Designing a minibinder against the RNA-binding protein KhpA

The target is KhpA from Myxococcia, possibly a single domain of it: MNELVKTIVASIVDAPTEVRTFVVESGSTIVIELTVARDDIGKVIGRQGSMARSLRTILSNAATKLQRRSVLQIIE

The starting binder is a helical protein of 92 residues: SKEKFIRIIKSLGKDLIELVEEKGPGPELADPVREIVAKHMRELGDLVGPDTLLELFKVQHHVIKNGKEGKPRNEIIKQIRKDIEEVLKLAN

Folding the sequences together gives this model.
Amino acid sequence: MNELVKTIVASIVDAPTEVRTFVVESGSTIVIELTVARDDIGKVIGRQGSMARSLRTILSNAATKLQRRSVLQIIE
Amino acid sequence: SKEKFIRIIKSLGKDLIELVEEKGPGPELADPVREIVAKHMRELGDLVGPDTLLELFKVQHHVIKNGKEGKPRNEIIKQIRKDIEEVLKLAN
């Protein structure tokens, strides 16, 4: 789950070496904190939040395959 | 159970306040704060859903950001208390 997010985000940001994930399992929920460089936050959120929604959808579908829920928090 | 939720959230607040009192502001708060919040998320397990977990991320974010910005420890602690009270309302 976190490697999938890291791979996608690293391909769209200007500072891929600054991409970090922190993962916690809270029961059946997989909780992911994604950290990116400040100048890259706009790329990861996208116009009107469109990229963040796409990331959350991809994660939700992947988590459902594992019979889990997901939470994605994006920070700088 | 509601009792377990309240106990864990109050423990989260206590641990965060003790950390801030001990280390003071600074970027060095980030890793210990993440570990404290992660520990309490694991203890909560399935007692909470995604909405509550997002609120816990907001608590974490406020401590890390305020510490990084060098805010006085009393201001950081005041924000922790406020955030914990908001999370406790989710028990109802």

The site lies on the target's strands, where F22, V24, V31 and V71 offer hydrophobic surface and E33 a negative charge. Target S26 leads into a loop at G27 and S28, and I75 sits beyond Q73. The binder faces this site with helix 2, helix 3 and the loop between them.

All structures and outcomes here are computed, and none comes from an experiment. Each design applies swaps to the baseline, the best binder so far.

Is R42K + H61R good or bad for predicted binding? Very bad. In the baseline, binder R42 on helix 2 only grazes target V24 and E25, and H61 on helix 3 grazes I75. The variant has no reliable pose, and such faint contacts do not explain why.

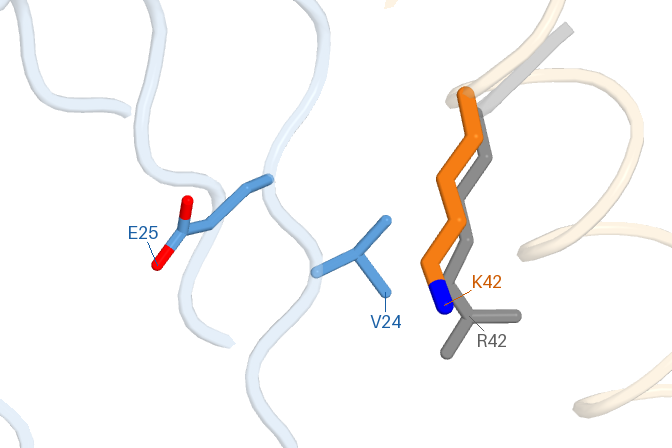
R42K beside target V24 and E25, with the old side chain gray, the new one orange and target residues blue. The close-ups each come from a single predicted structure, whose polar contacts are dashed; some don't hold up in repeat predictions, and the text doesn't count them.

Does R34V + R42K + D46S give tighter, looser or the same binding? Much looser, by prediction. Binder R34 on helix 2 rests on target F22 and forms a salt bridge with E33, while loop residue D46 hydrogen-bonds to target S28. Valine and serine remove both charges, which may be why no dependable pose emerges.

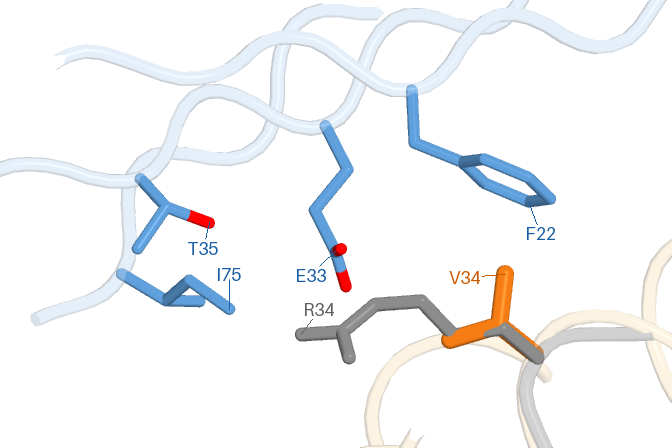
R34V overlaid on the baseline pose, near target F22 and E33.

Does P50A + Q60R weaken or strengthen binding? It is predicted to weaken it greatly. On helix 3, binder P50 lies against target R69 and V71, and Q60 hydrogen-bonds to E33. Arginine looks a natural partner for that glutamate, yet the model cannot place this variant with confidence. The old contacts leave the cause unclear.

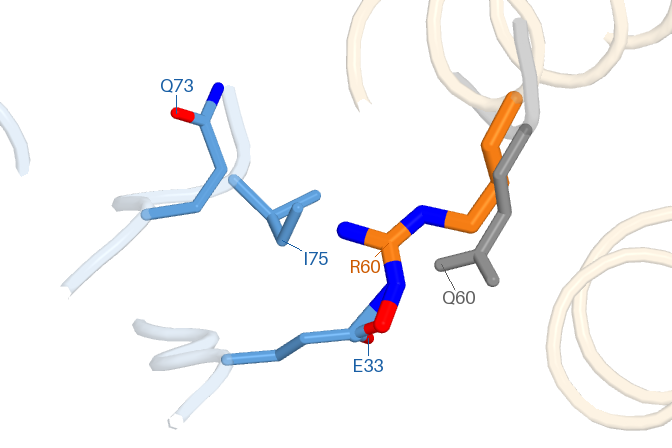
Q60R near target E33, Q73 and I75.

Does L53K + Q60R + H61R help or harm predicted binding? It helps greatly, and this becomes the baseline. Binder L53 on helix 3 only packs against target S26, T29 and V31. Lysine keeps touching S26 and V31 while hydrogen-bonding to the side chain and backbone of S26.

Binder R60 and R61 both form salt bridges with target E33, and R34 gives up its own. R60 also leans on target F22, while R61 lies against I75 and hydrogen-bonds to Q73. Each arginine has already appeared in a losing design, so the gain may need both together, or K53.

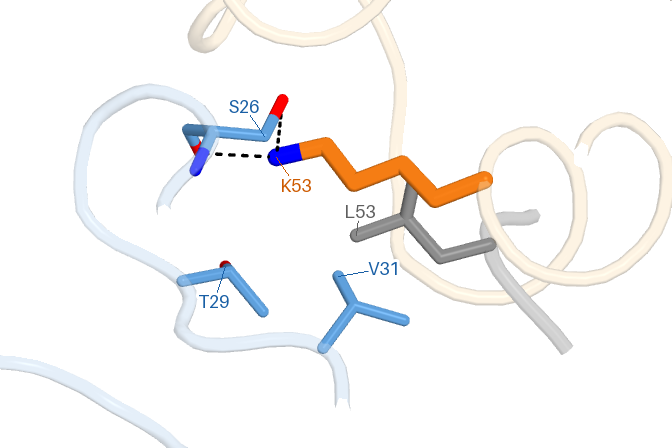
L53K beside target S26, T29 and V31.

Does the binder bind better with R34Y + D46T + L54M + R61N? No, it is predicted to be far worse, with no trustworthy pose. Asparagine cannot keep the salt bridge from binder R61 to target E33, and threonine may miss D46's bonds to target S28. The packing of binder R34 on target F22, and of L54 on V71 and Q73, is also at stake.

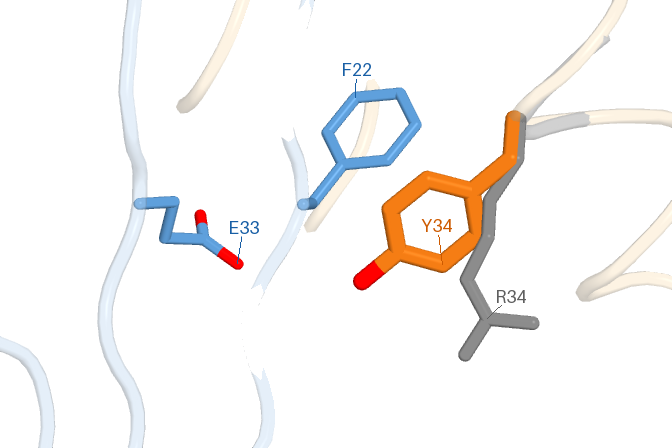
R34Y overlaid on the baseline pose, near target F22 and E33.

How does D46S + L54M stack up against the baseline? Far behind in the predictions, and without a settled pose. Serine is shorter than binder D46 and may not reach target S28. Methionine is more flexible than L54, on helix 3, and may sit less snugly on target V71 and Q73. Either could be responsible.

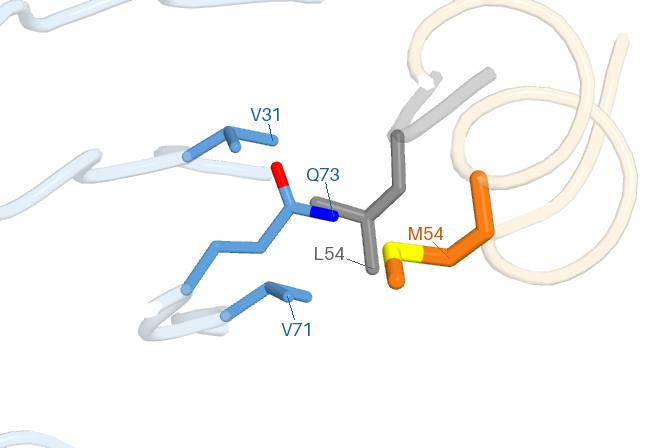
L54M near target V31, V71 and Q73.

Good or bad for predicted binding: A38L + G45L + F57Y? Very bad, and no clear pose is found. Binder F57 on helix 3 lies centrally, over target F22, V24, V31, I32 and E33, where an added hydroxyl may be hard to bury. Binder A38 skims target F22 and V24, and G45 skims S26 and G27, so leucines could crowd the interface or distort the loop.

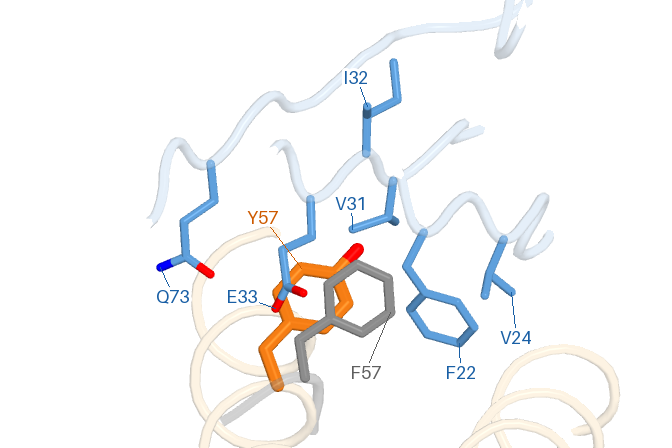
F57Y overlaid on the baseline pose, among target F22, V24, V31 and E33.

What is the verdict on R34Q + K53L + R61K? Much looser predicted binding. Binder Q34 still touches target F22. L53 packs on target S26, T29 and V31 but cannot make lysine's hydrogen bonds, and K61 keeps I75 while losing the bonds to E33 and Q73. Binder G45 regains a backbone bond to target S26, which seems too little to make up for those polar losses.

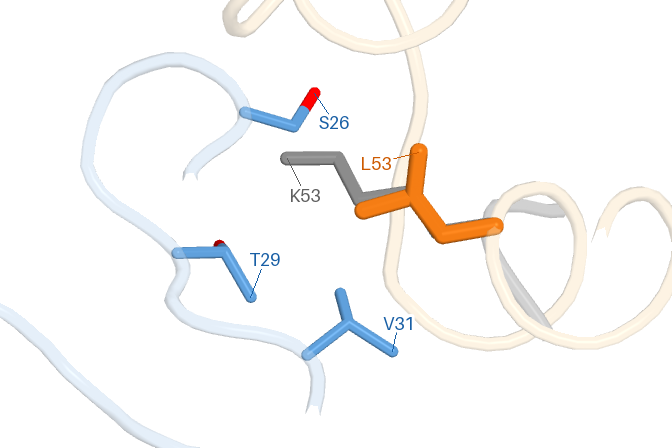
K53L beside target S26, T29 and V31.

Is binding weakened or strengthened by D46A + R60H? Sharply weakened, in the model. Binder A46 loses the hydrogen bonds to target S28 and hardly reaches G27. H60 still touches target F22 but trades the salt bridge with E33 for a hydrogen bond. Polar anchors at both ends of the site suffer, and each probably contributes.

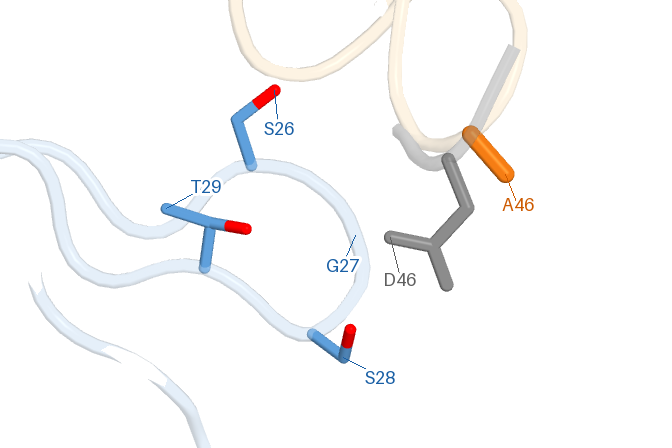
D46A beside target S26, G27, S28 and T29.

Does M41P + P50A + L54I help or harm? It badly harms predicted binding, leaving no credible pose. Binder M41 on helix 2 covers target V24, S26 and V31 and makes a backbone hydrogen bond to S26. Proline tends to disrupt helices, making it a likely culprit, though the other swaps alter the binder's packing on target V71.

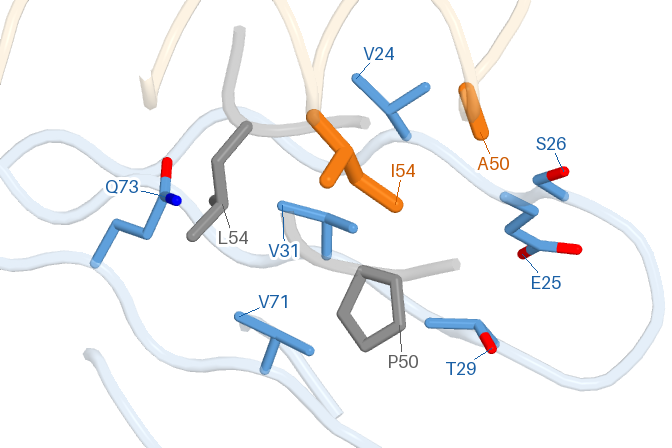
L54I and P50A near target V31, V71 and Q73.

Is binding better with R34W + P50Y? No, the prediction is far worse, and the pose is uncertain. Binder R34 sits against target F22 and P50 against V71. Aromatic rings might seem to suit those hydrophobic partners, but one or both may be too bulky for the space.

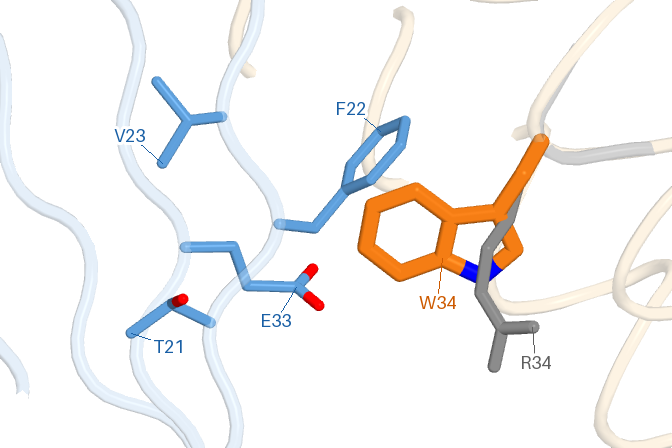
R34W overlaid on the baseline pose, near target F22 and E33.

Where does M41V + R42K stand against the baseline? Ahead in predicted binding, so both swaps carry forward. Binder V41 keeps target V24 and the backbone bond to S26, though it no longer reaches V31, and K42 now packs on V24.

Binder V37 and A38 settle against target F22, and G45 gains a backbone bond to S26. Meanwhile binder L54 leaves target V71, and R61 loses its bond to Q73. The smaller valine may let helix 2 sit closer, but the effects of the two swaps cannot be separated.

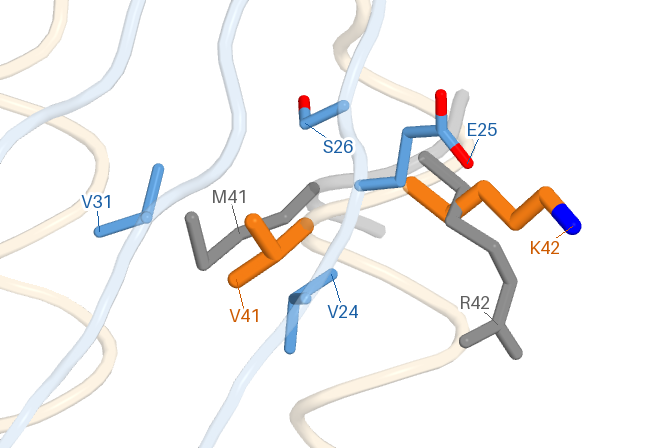
M41V and R42K beside target V24, E25, S26 and V31.

Is R34D + P50A + D51E + E85K good or bad for binding? Good, by prediction, and this is the new baseline. Binder D34 touches target F22 as arginine did, and A50 touches V71 as proline did. Neither position 51 on helix 3 nor 85 on helix 4 holds a lasting contact with the target, before or after. The contacts do not explain the gain.

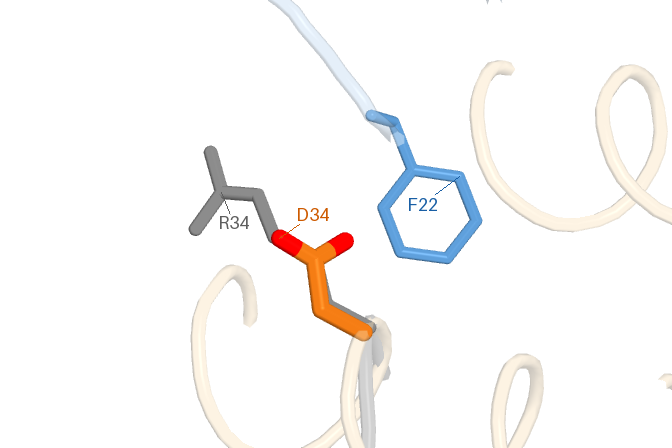
R34D beside target F22.

Tighter, looser or the same with L54P + R60E? Far looser in the model, which finds no firm pose. Binder L54 now packs on target V31 and Q73, and proline there could kink helix 3. Glutamate at binder position 60 replaces the salt bridge to target E33 with a likely repulsion.

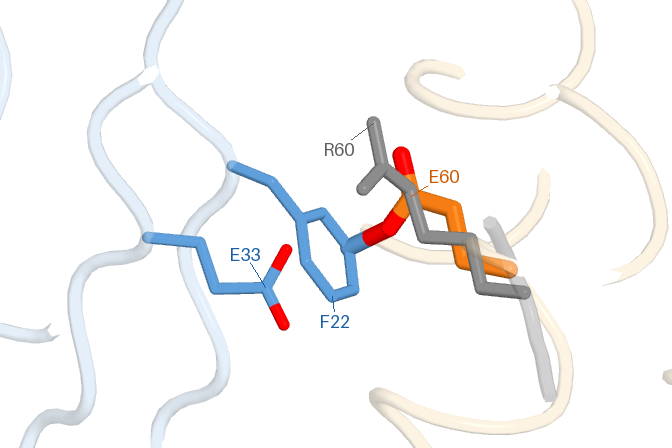
R60E near target F22 and E33.

Does D34F + K42A + D46T + A50D weaken or strengthen predicted binding? It weakens it severely, and the pose is unresolved. The swaps add bulk by target F22, trim the side chain resting on V24, remove the aspartate bonded to S28, and put a charge against hydrophobic V71. Any of these could hurt.

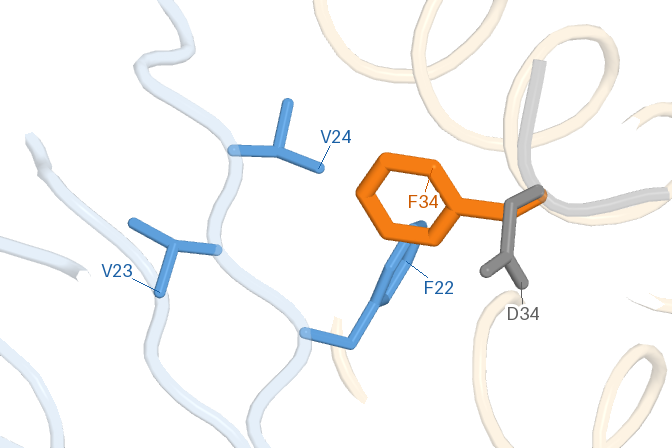
D34F overlaid on the baseline pose, near target F22, V23 and V24.

Is the binder helped or harmed by K42R + A50P + R60Q? Its predicted binding is badly harmed, with no convincing pose. Each swap restores a starting residue. Binder R42, by target V24, and P50, by V71, both belonged to an earlier improved design, so suspicion falls mainly on losing R60's salt bridge to target E33.

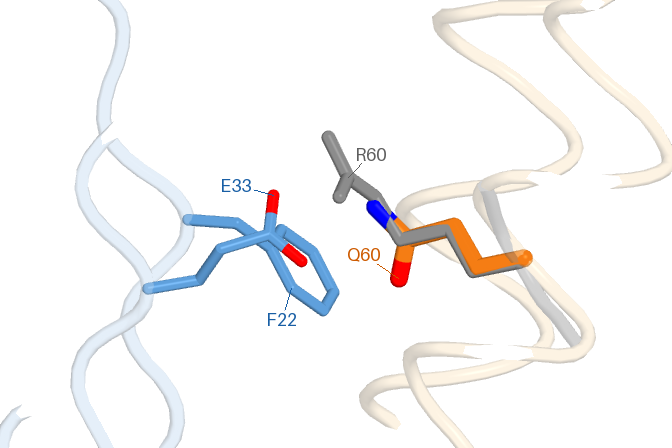
R60Q overlaid on the baseline pose, near target F22 and E33.

Does the binder hold the target better with D46S + R60L? No, it is predicted to do far worse and cannot be placed reliably. Leucine at binder position 60 could still touch target F22 but cannot pair with E33. Serine at 46 again puts the bonds to target S28 at risk.

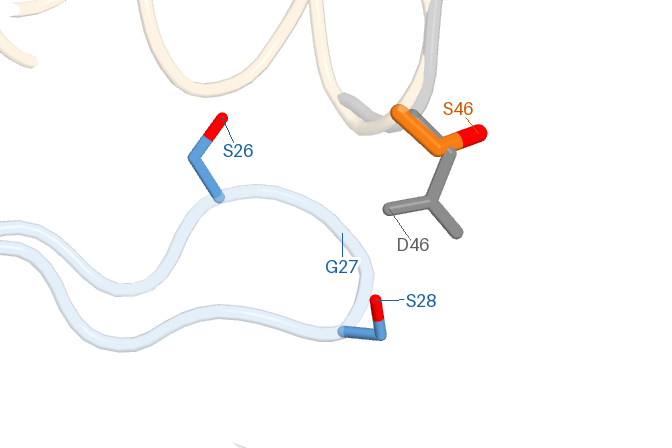
D46S overlaid on the baseline pose, beside target S26, G27 and S28.

How does D46E + K53F + L54T + R60H compare with the baseline? Far behind on computed binding, with the pose in doubt. Binder E46 keeps its charge but may be too long for target S28, and F53 cannot make lysine's bonds to S26. T54 offers target V31 less hydrophobic surface, and H60 probably forfeits the salt bridge to E33.

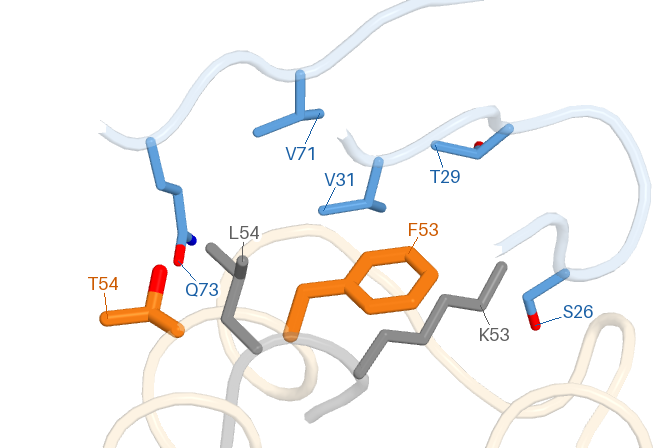
K53F and L54T near target S26, T29, V31, V71 and Q73.

Good or bad for predicted binding: V41M + L54Q? Very bad. Binder M41 keeps target V24 and the backbone bond to S26 and adds packing on S26, but V37 loses touch with target F22. Binder Q54 stays on target Q73 and shifts from V31 to V71. Methionine may push helix 2 outward, and polar glutamine may suit these valines poorly.

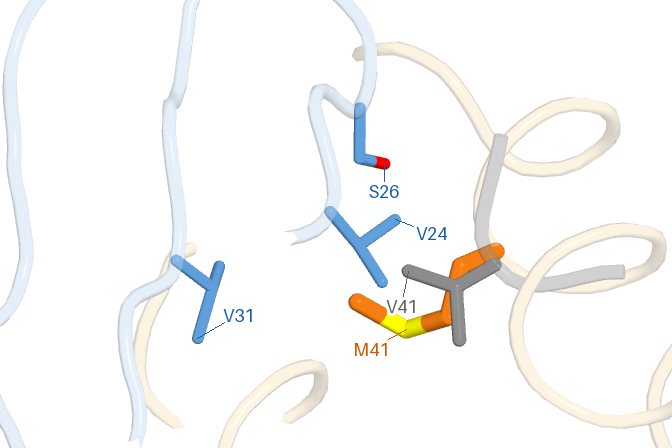
V41M beside target V24, S26 and V31.

The best design combines L53K + Q60R + H61R, M41V + R42K and R34D + P50A + D51E + E85K. It is predicted to bind far better than the start, with a confidently modelled interface: SKEKFIRIIKSLGKDLIELVEEKGPGPELADPVDEIVAKHVKELGDLVGAETKLELFKVRRHVIKNGKEGKPRNEIIKQIRKDIKEVLKLAN

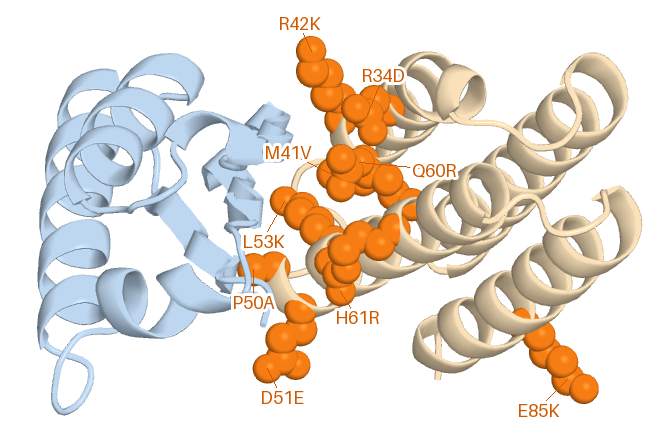
The whole final complex, with the target pale blue, the binder pale orange and side chains that differ from the start as orange spheres.

The predictions favor a hydrophobic center held between polar anchors, although no swap is tested alone. In the center, binder F57 covers target F22, V24 and V31, supported by V37, V41, K42 and L54. At one end, arginines at binder positions 60 and 61 pair with target E33. At the other, binder K53 and the backbone at 41 and 45 hydrogen-bond to target S26, while D46 bonds to S28. Compact side chains serve well at binder positions 34, 41 and 50.

The predictions disfavor designs that replace D46 or L54, or give up K53, R60 or R61, even for similar residues. They also count against designs with aromatic bulk at 34 or 50, leucines at 38 and 45 alongside tyrosine at 57, or proline at 41 or 54. Context matters too, since R42K, P50A, Q60R and H61R each appear in a losing design before joining the best one.